Interviewer: The target is bacterial hypoxanthine phosphoribosyltransferase.

Target sequence: MQISRLKPVISDDEIKTAVKKLADEIRRDYLDKHPVLIGILKGSFMFLSDLIKELDAPVKIDFIRAASYGSDDYSSGKVMLTKDIDMSIKGMDVLVVEDIVDTGYTLQFIINRIKTQMPSSIKVCSLMDRPEKRTAAVKVDYAGFRLNKDVGFVVGYGLDYNEDYRYLHGIYEMVT

Starting minibinder: GITLAEWVLEQIAQGKSDEQIIDGLEITFRVNQPVQETYPPPGDAWTEEDYQRDLKELKKLLKRFR

Structure prediction before any mutation:
């Protein structure tokens, strides 16, 4: 059995450039607002950390996590909320922060959960977007990179395979 | 994926009370329901029967793990 190889997809320097550009766009759109950035655990944590440092402005943060329920894949549509937000977001401007959006089922569930808390607005920022794999009716408002559907499973910069590879500075494709 | 038992154990590890865990299942069920707008519901959404079955199992798991 061949062990997976890691093929570079996005370098550390490319990530730094993209995060700076995203921060400039978000800062412009949220001028004089104090948004709550909600990171989707666990994969978004590095991106969120670098993003708030580049924003260099008053923001609040929180975290949410959800998982597919049972042994079914995401196509079942059943999702369990495994860690909810801790703070009140009623009337706040919310920016959901994700590492990658493919089908969008988990993101759709999280947006629907956040909506029940009556925020003033919801937008989505994702480091990577793969819209050719989209099935759920969700929009990514700020994307750092758009990935071709032919790029395989990616790890690094917070993204994992069985909790491994999160520490890598860039994004790598696992090649079997 | 996560099973109901795994989910319950995670909620306990987070320090949640039985009432909070039961409320969490209800919130999850409601968020998975179709919006009351006039679009087709998802085919895989939890039914009321599925929810009641999972609620009964949740209460058994709480007795077992507590």

Designer: All structures and binding outcomes here are computer predictions, not measurements.

Interviewer: The first trial is T28S, in the binder's second helix. What happens?

Designer: It brings a predicted gain and becomes the reference. Like threonine, serine touches the target's Met80 and hydrogen bonds to the Leu81 backbone. It gives up target Phe109, while the binder's Leu25 now reaches Met80. Dropping the methyl group may let the helix settle more comfortably.

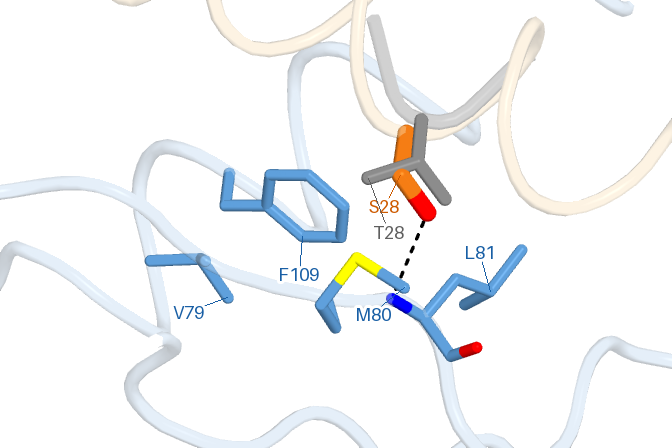
T28S near target Met80, Leu81 and Phe109, with the old side chain gray, the new one orange and target residues blue. These views use one predicted model apiece and draw its polar contacts as dashes; only those that persist from model to model count as bonds in the text.

Interviewer: What about K16T/I27L?

Designer: Predicted affinity falls, so the reference stays. Position 16, in a loop, loses a faint contact with target Thr82. Leucine at 27, in the second helix, meets target Arg113 just as isoleucine does. These small differences don't reveal which change is responsible.

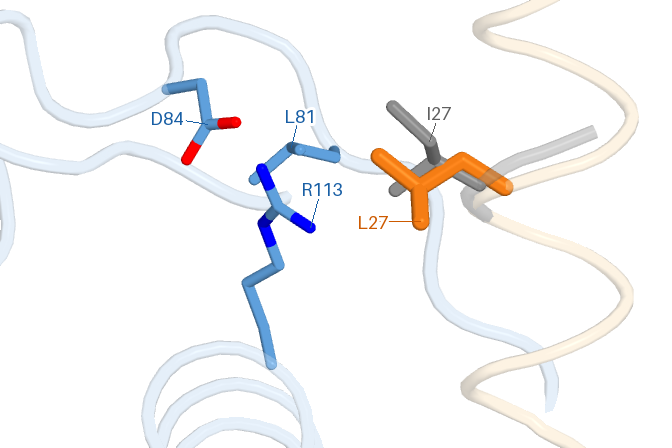
I27L with target Leu81, Asp84 and Arg113.

Interviewer: And S28A/Y39N?

Designer: That is a large predicted loss. Alanine has no hydroxyl, and the hydrogen bond to target Leu81 disappears. In the loop, asparagine at 39 trades tyrosine's packing against target Gln108 and Ala136 for a bond to the Thr135 backbone. Either change could be costly.

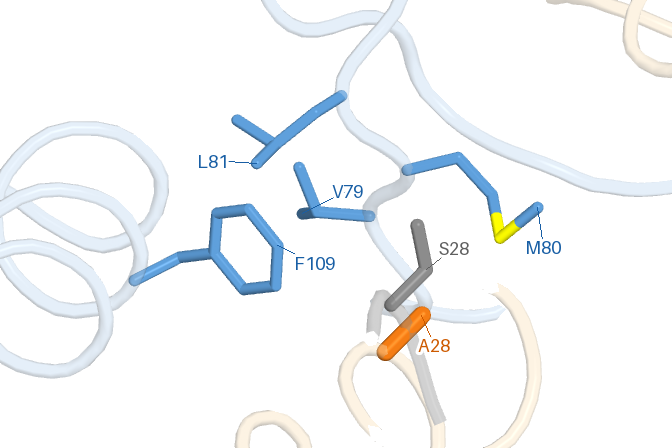
S28A with target Val79, Met80, Leu81 and Phe109.

Interviewer: How does L25F fare, in the second helix?

Designer: It is predicted to be deleterious. Phenylalanine still lies against target Met80, but the binder's Asp54 stops packing against target Tyr69. The bulkier ring may nudge its neighbors out of place.

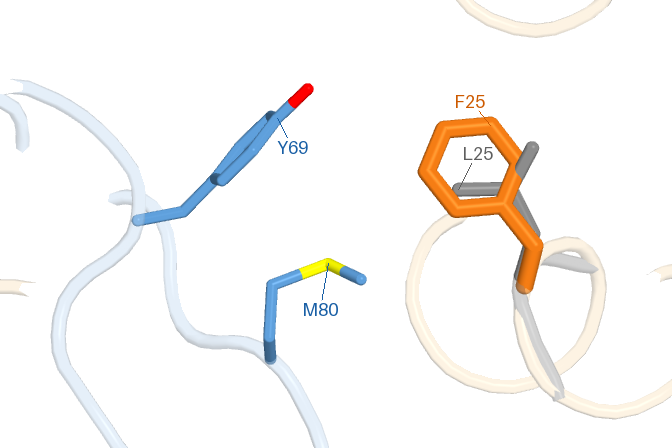
L25F with target Tyr69 and Met80.

Interviewer: And L4F, in the first helix?

Designer: Predicted affinity falls sharply. Position 4 keeps touching target Tyr69, but the binder's Trp46 and Asp54 both lose their packing against that ring. Leucine seems to leave room for them in a way phenylalanine cannot.

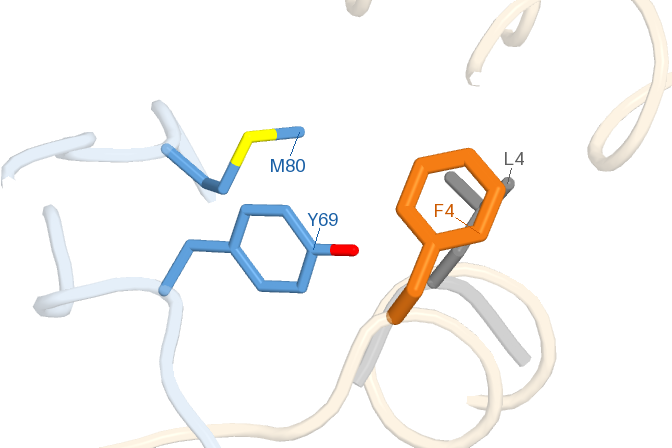
L4F with target Tyr69 and Met80.

Interviewer: What does E10S/V31T do?

Designer: It is predicted to be very harmful, and the binder can no longer be placed reliably. In the reference, Glu10 forms a salt bridge with target Arg65, and Val31 nestles against target Phe109, Asn112 and Arg113. Serine removes the charge and threonine adds polarity, but this trial cannot separate the two.

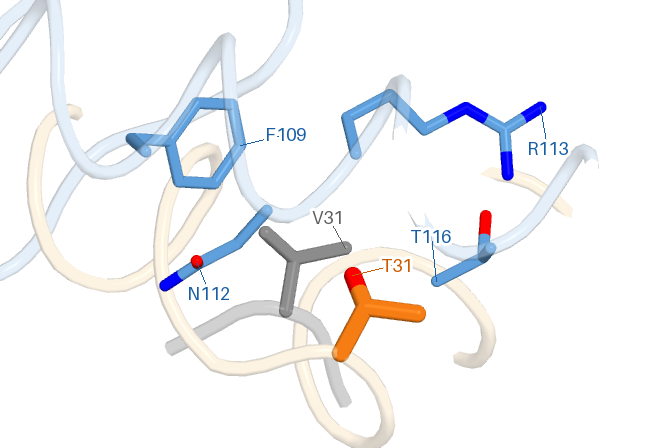
V31T, overlaid on the earlier pose, with target Phe109, Asn112, Arg113 and Thr116.

Interviewer: And V31L/W46Y?

Designer: A large predicted loss follows, with no trustworthy structure of the complex. Leucine may be too long for valine's spot by target Phe109. Tyrosine may cover less than the loop's Trp46, which spans target Tyr69, Lys78 and Met80. Both explanations are conjecture.

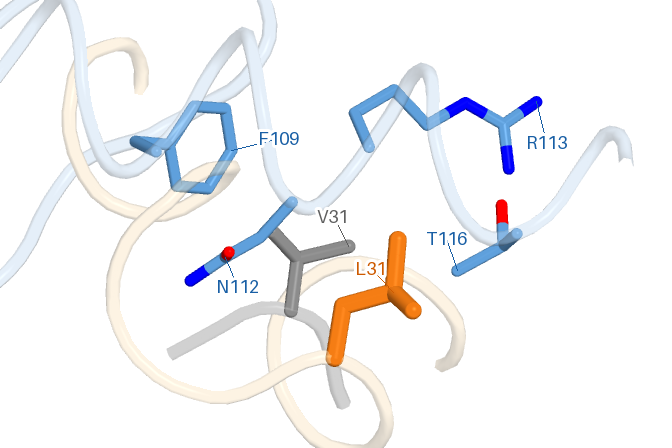
V31L, overlaid on the earlier pose, with target Phe109, Asn112, Arg113 and Thr116.

Interviewer: What about L4V/E10K, both in the first helix?

Designer: Predicted affinity drops steeply, and the binding arrangement becomes uncertain. Lysine puts a positive charge where glutamate pairs with target Arg65, which could cause repulsion. Valine may also fall short of target Tyr69, so neither change takes the blame alone.

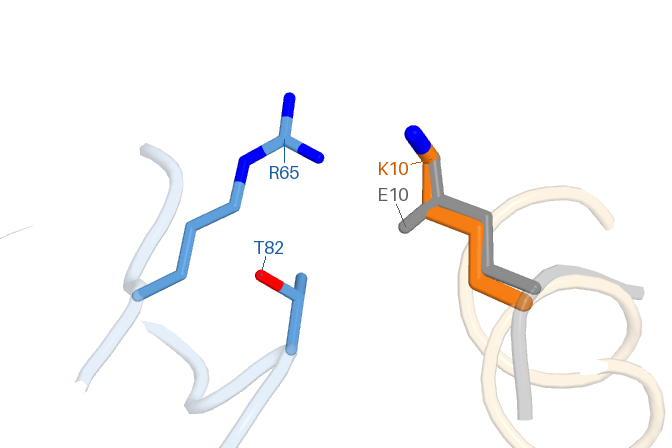
E10K with target Arg65 and Thr82.

Interviewer: And G1K, at the binder's N-terminus?

Designer: It is predicted to be strongly deleterious, leaving no dependable pose. Gly1 only brushes target Ser68 and Tyr74, so lost contacts explain little. A long side chain might disturb the adjacent binder residue, Ile2, whose backbone bonds to target Ser68 and Gly70.

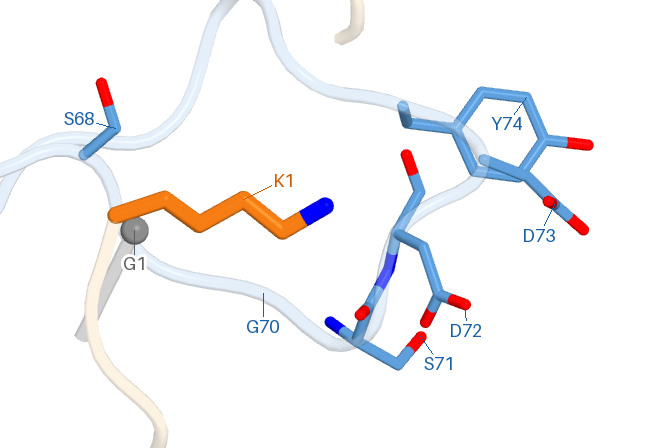
G1K with target Ser68, Gly70, Asp72, Asp73 and Tyr74.

Interviewer: What does V31T do by itself?

Designer: It gives a large predicted loss, and the placement is again unreliable. Threonine is shaped much like valine but replaces a methyl with a hydroxyl, so the patch around target Phe109 appears to need a nonpolar partner. This change could account for the E10S/V31T result, leaving the effect of E10S unknown.

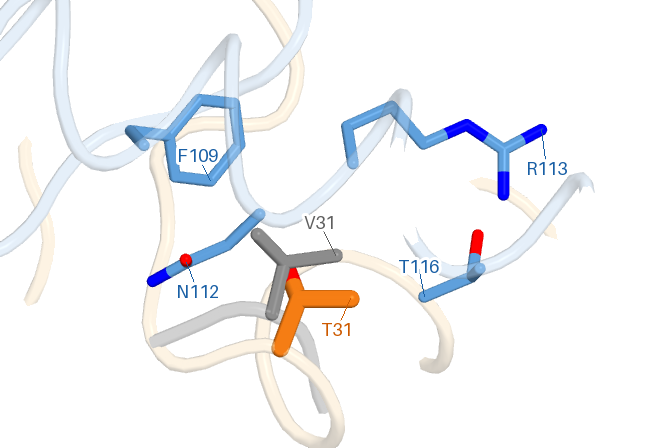
V31T, overlaid on the earlier pose, with target Phe109, Asn112, Arg113 and Thr116.

Interviewer: How about D44Q, in the binder's long loop?

Designer: Predicted affinity falls a long way, and no convincing complex emerges. Asp44 only grazes target Ser76 and Lys78, so its contacts don't explain the result.

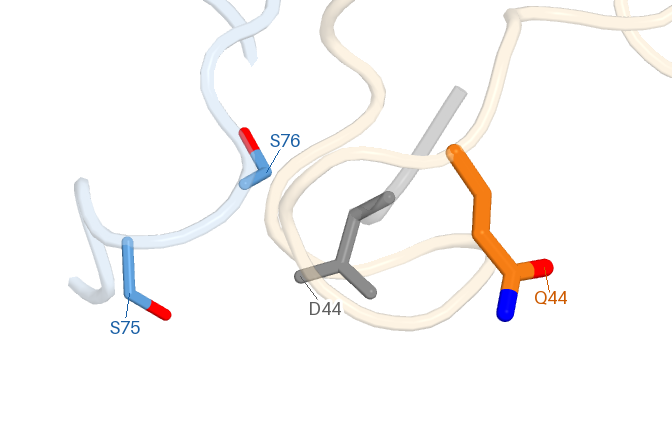
D44Q, overlaid on the earlier pose, with target Ser75 and Ser76.

Interviewer: And L25R?

Designer: That is predicted to be very harmful, with the binder's position left in doubt. Leu25 rests against target Met80, and arginine would bring a charge into that greasy contact. Together with L25F, this suggests a preference for a moderately sized nonpolar side chain.

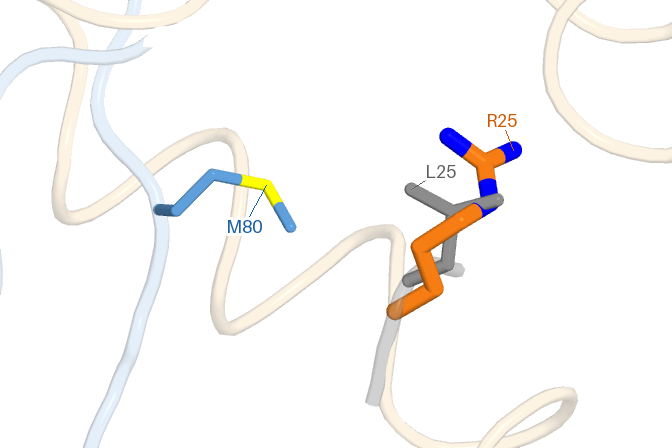
L25R, overlaid on the earlier pose, with target Met80.

Interviewer: What comes of E6D/S28T?

Designer: A large predicted loss. Restoring threonine recovers the contact with target Phe109 but separates the binder's Leu25 from target Met80, reversing the first trial. Position 6 has no consistent target contact either way, though aspartate suits helices less well than glutamate and might add to the cost.

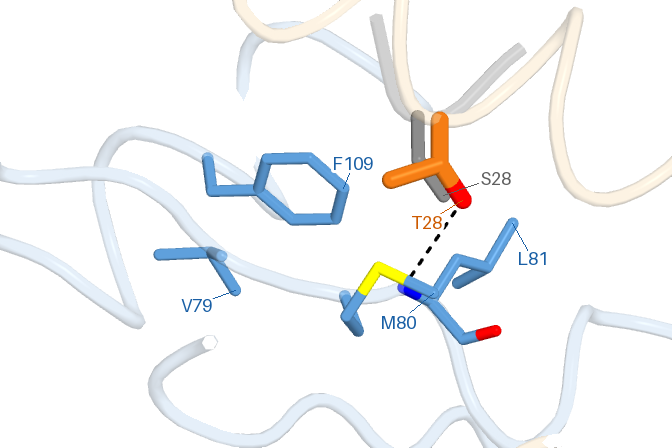
S28T with target Val79, Met80, Leu81 and Phe109.

Interviewer: And P34A/Y39T?

Designer: Predicted affinity rises sharply, and this becomes the reference. Thr39 keeps tyrosine's contact with target Ala136, adds one with Tyr105, and hydrogen bonds to Gln108 instead of just leaning on it. Ala34 lightly touches target Asn112, where proline makes no lasting contact, and the binder's Val35 gains packing against Phe109 and Asn112. Removing proline may regularize the second helix while the smaller threonine lets it approach, but the credit belongs to the pair.

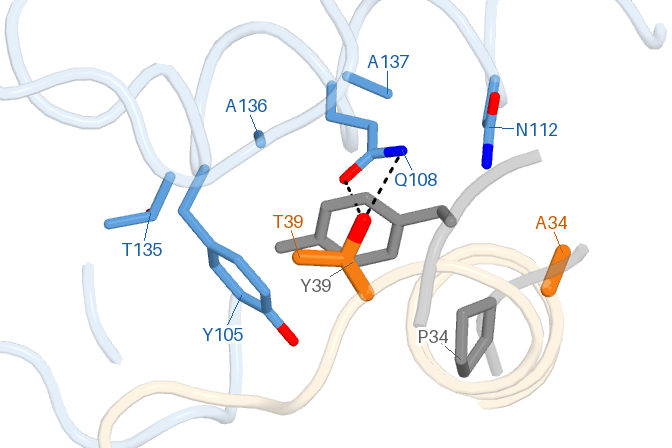
P34A/Y39T, with the old binder overlaid on the new pose, near target Tyr105, Gln108, Asn112 and Ala136.

Interviewer: What about D54N, in the third helix?

Designer: It is predicted to be harmful against the new reference. Asparagine keeps the hydrogen bond to target Tyr69 but loses the packing. Farther off, the binder's Val35 leaves target Phe109, and its Gln36 loses a bond to the target's Gly77 backbone. The charged aspartate may hold the tyrosine hydroxyl more firmly, steadying the whole pose.

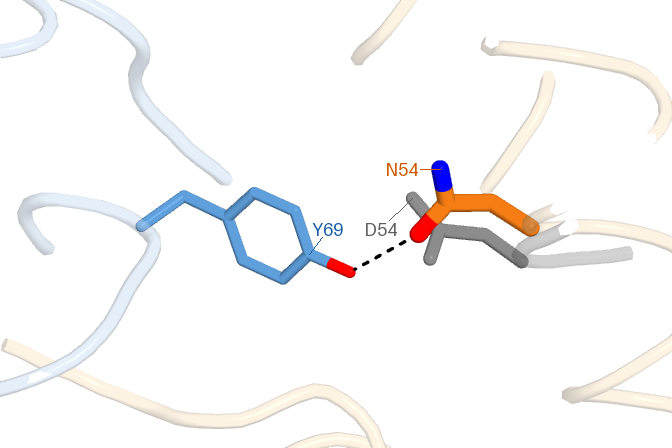
D54N with target Tyr69.

Interviewer: And G1A?

Designer: It is predicted to be neutral, so the reference stands. Alanine makes fuller contact with target Ser68 than glycine, to no evident benefit. A methyl group seems to fit here, although lysine is disfavored in the earlier reference.

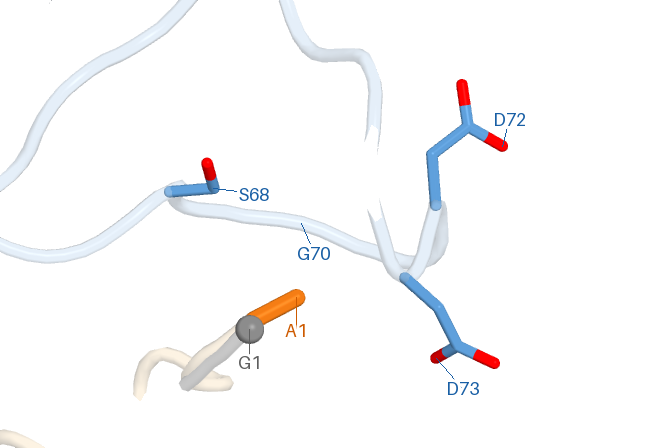
G1A with target Ser68, Gly70, Asp72 and Asp73.

Interviewer: How does D44P fare?

Designer: It is predicted to be harmless, and the reference is unchanged. Proline skims target Gly77 and Lys78 much as aspartate does, losing only a faint touch on Ser76. The negative charge therefore looks dispensable, and the D44Q result remains unexplained.

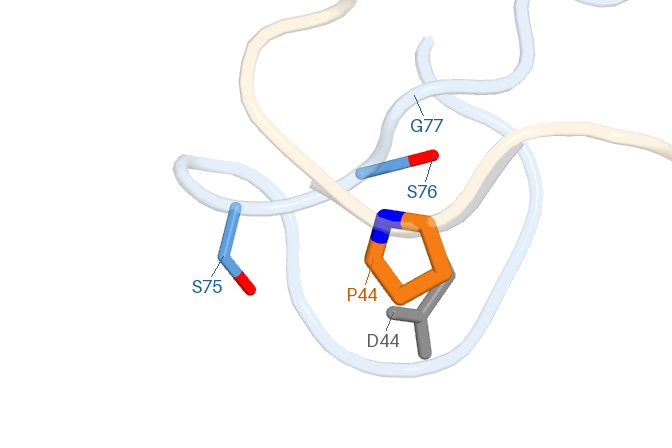
D44P with target Ser75, Ser76 and Gly77.

Interviewer: And P41E, in the same loop?

Designer: That gives a predicted loss. Pro41 sits against target Gly77 and Tyr105, whereas glutamate finds no regular partner. The binder's Val35 also loses target Tyr105 and Phe109. Proline's ring probably supplies both a nonpolar surface and a well-shaped loop.

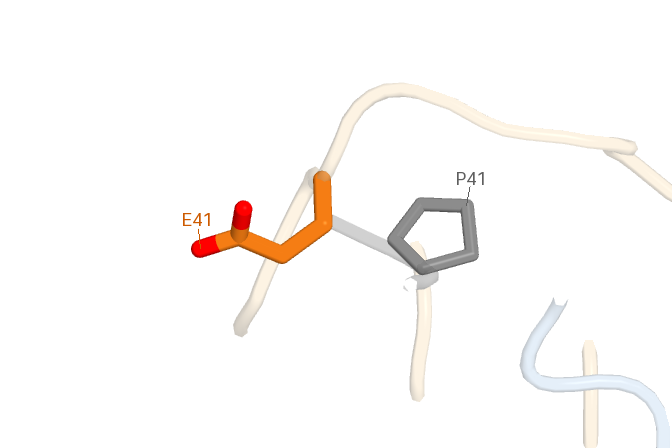
P41E, with the old binder overlaid on the new pose and no target residue near enough to draw.

Interviewer: Which design comes out best overall?

Designer: The one carrying T28S/P34A/Y39T. It shows a large predicted gain over the start, and its interface is modelled with confidence.

Final sequence: GITLAEWVLEQIAQGKSDEQIIDGLEISFRVNQAVQETTPPPGDAWTEEDYQRDLKELKKLLKRFR

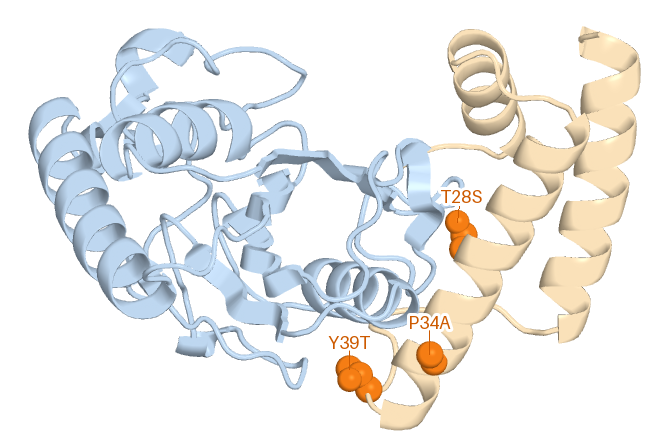
The final complex, with the target pale blue, the binder pale orange and the changed side chains as orange spheres.

Interviewer: So what does this target want from a binder?

Designer: The predictions favor closely fitted nonpolar packing in two areas. Around target Tyr69 and Met80, that means the binder's Leu4, Leu25, Trp7 and Trp46. Around target Tyr105 and Phe109, it means Val31, Val35 and Pro41.

They also favor well-placed polar groups: a small hydroxyl at binder position 28 for the target's Leu81 backbone, aspartate at 54 for Tyr69, and threonine at 39 for Gln108, together with alanine at 34. The salt bridge from Glu10 to target Arg65 and Ile2's backbone bonds persist in the final model, though no trial isolates their value.

The changes to avoid, on these predictions, are phenylalanine at 4 or 25, arginine at 25, threonine at 31, asparagine at 54, glutamate at 41, lysine at 1 and glutamine at 44.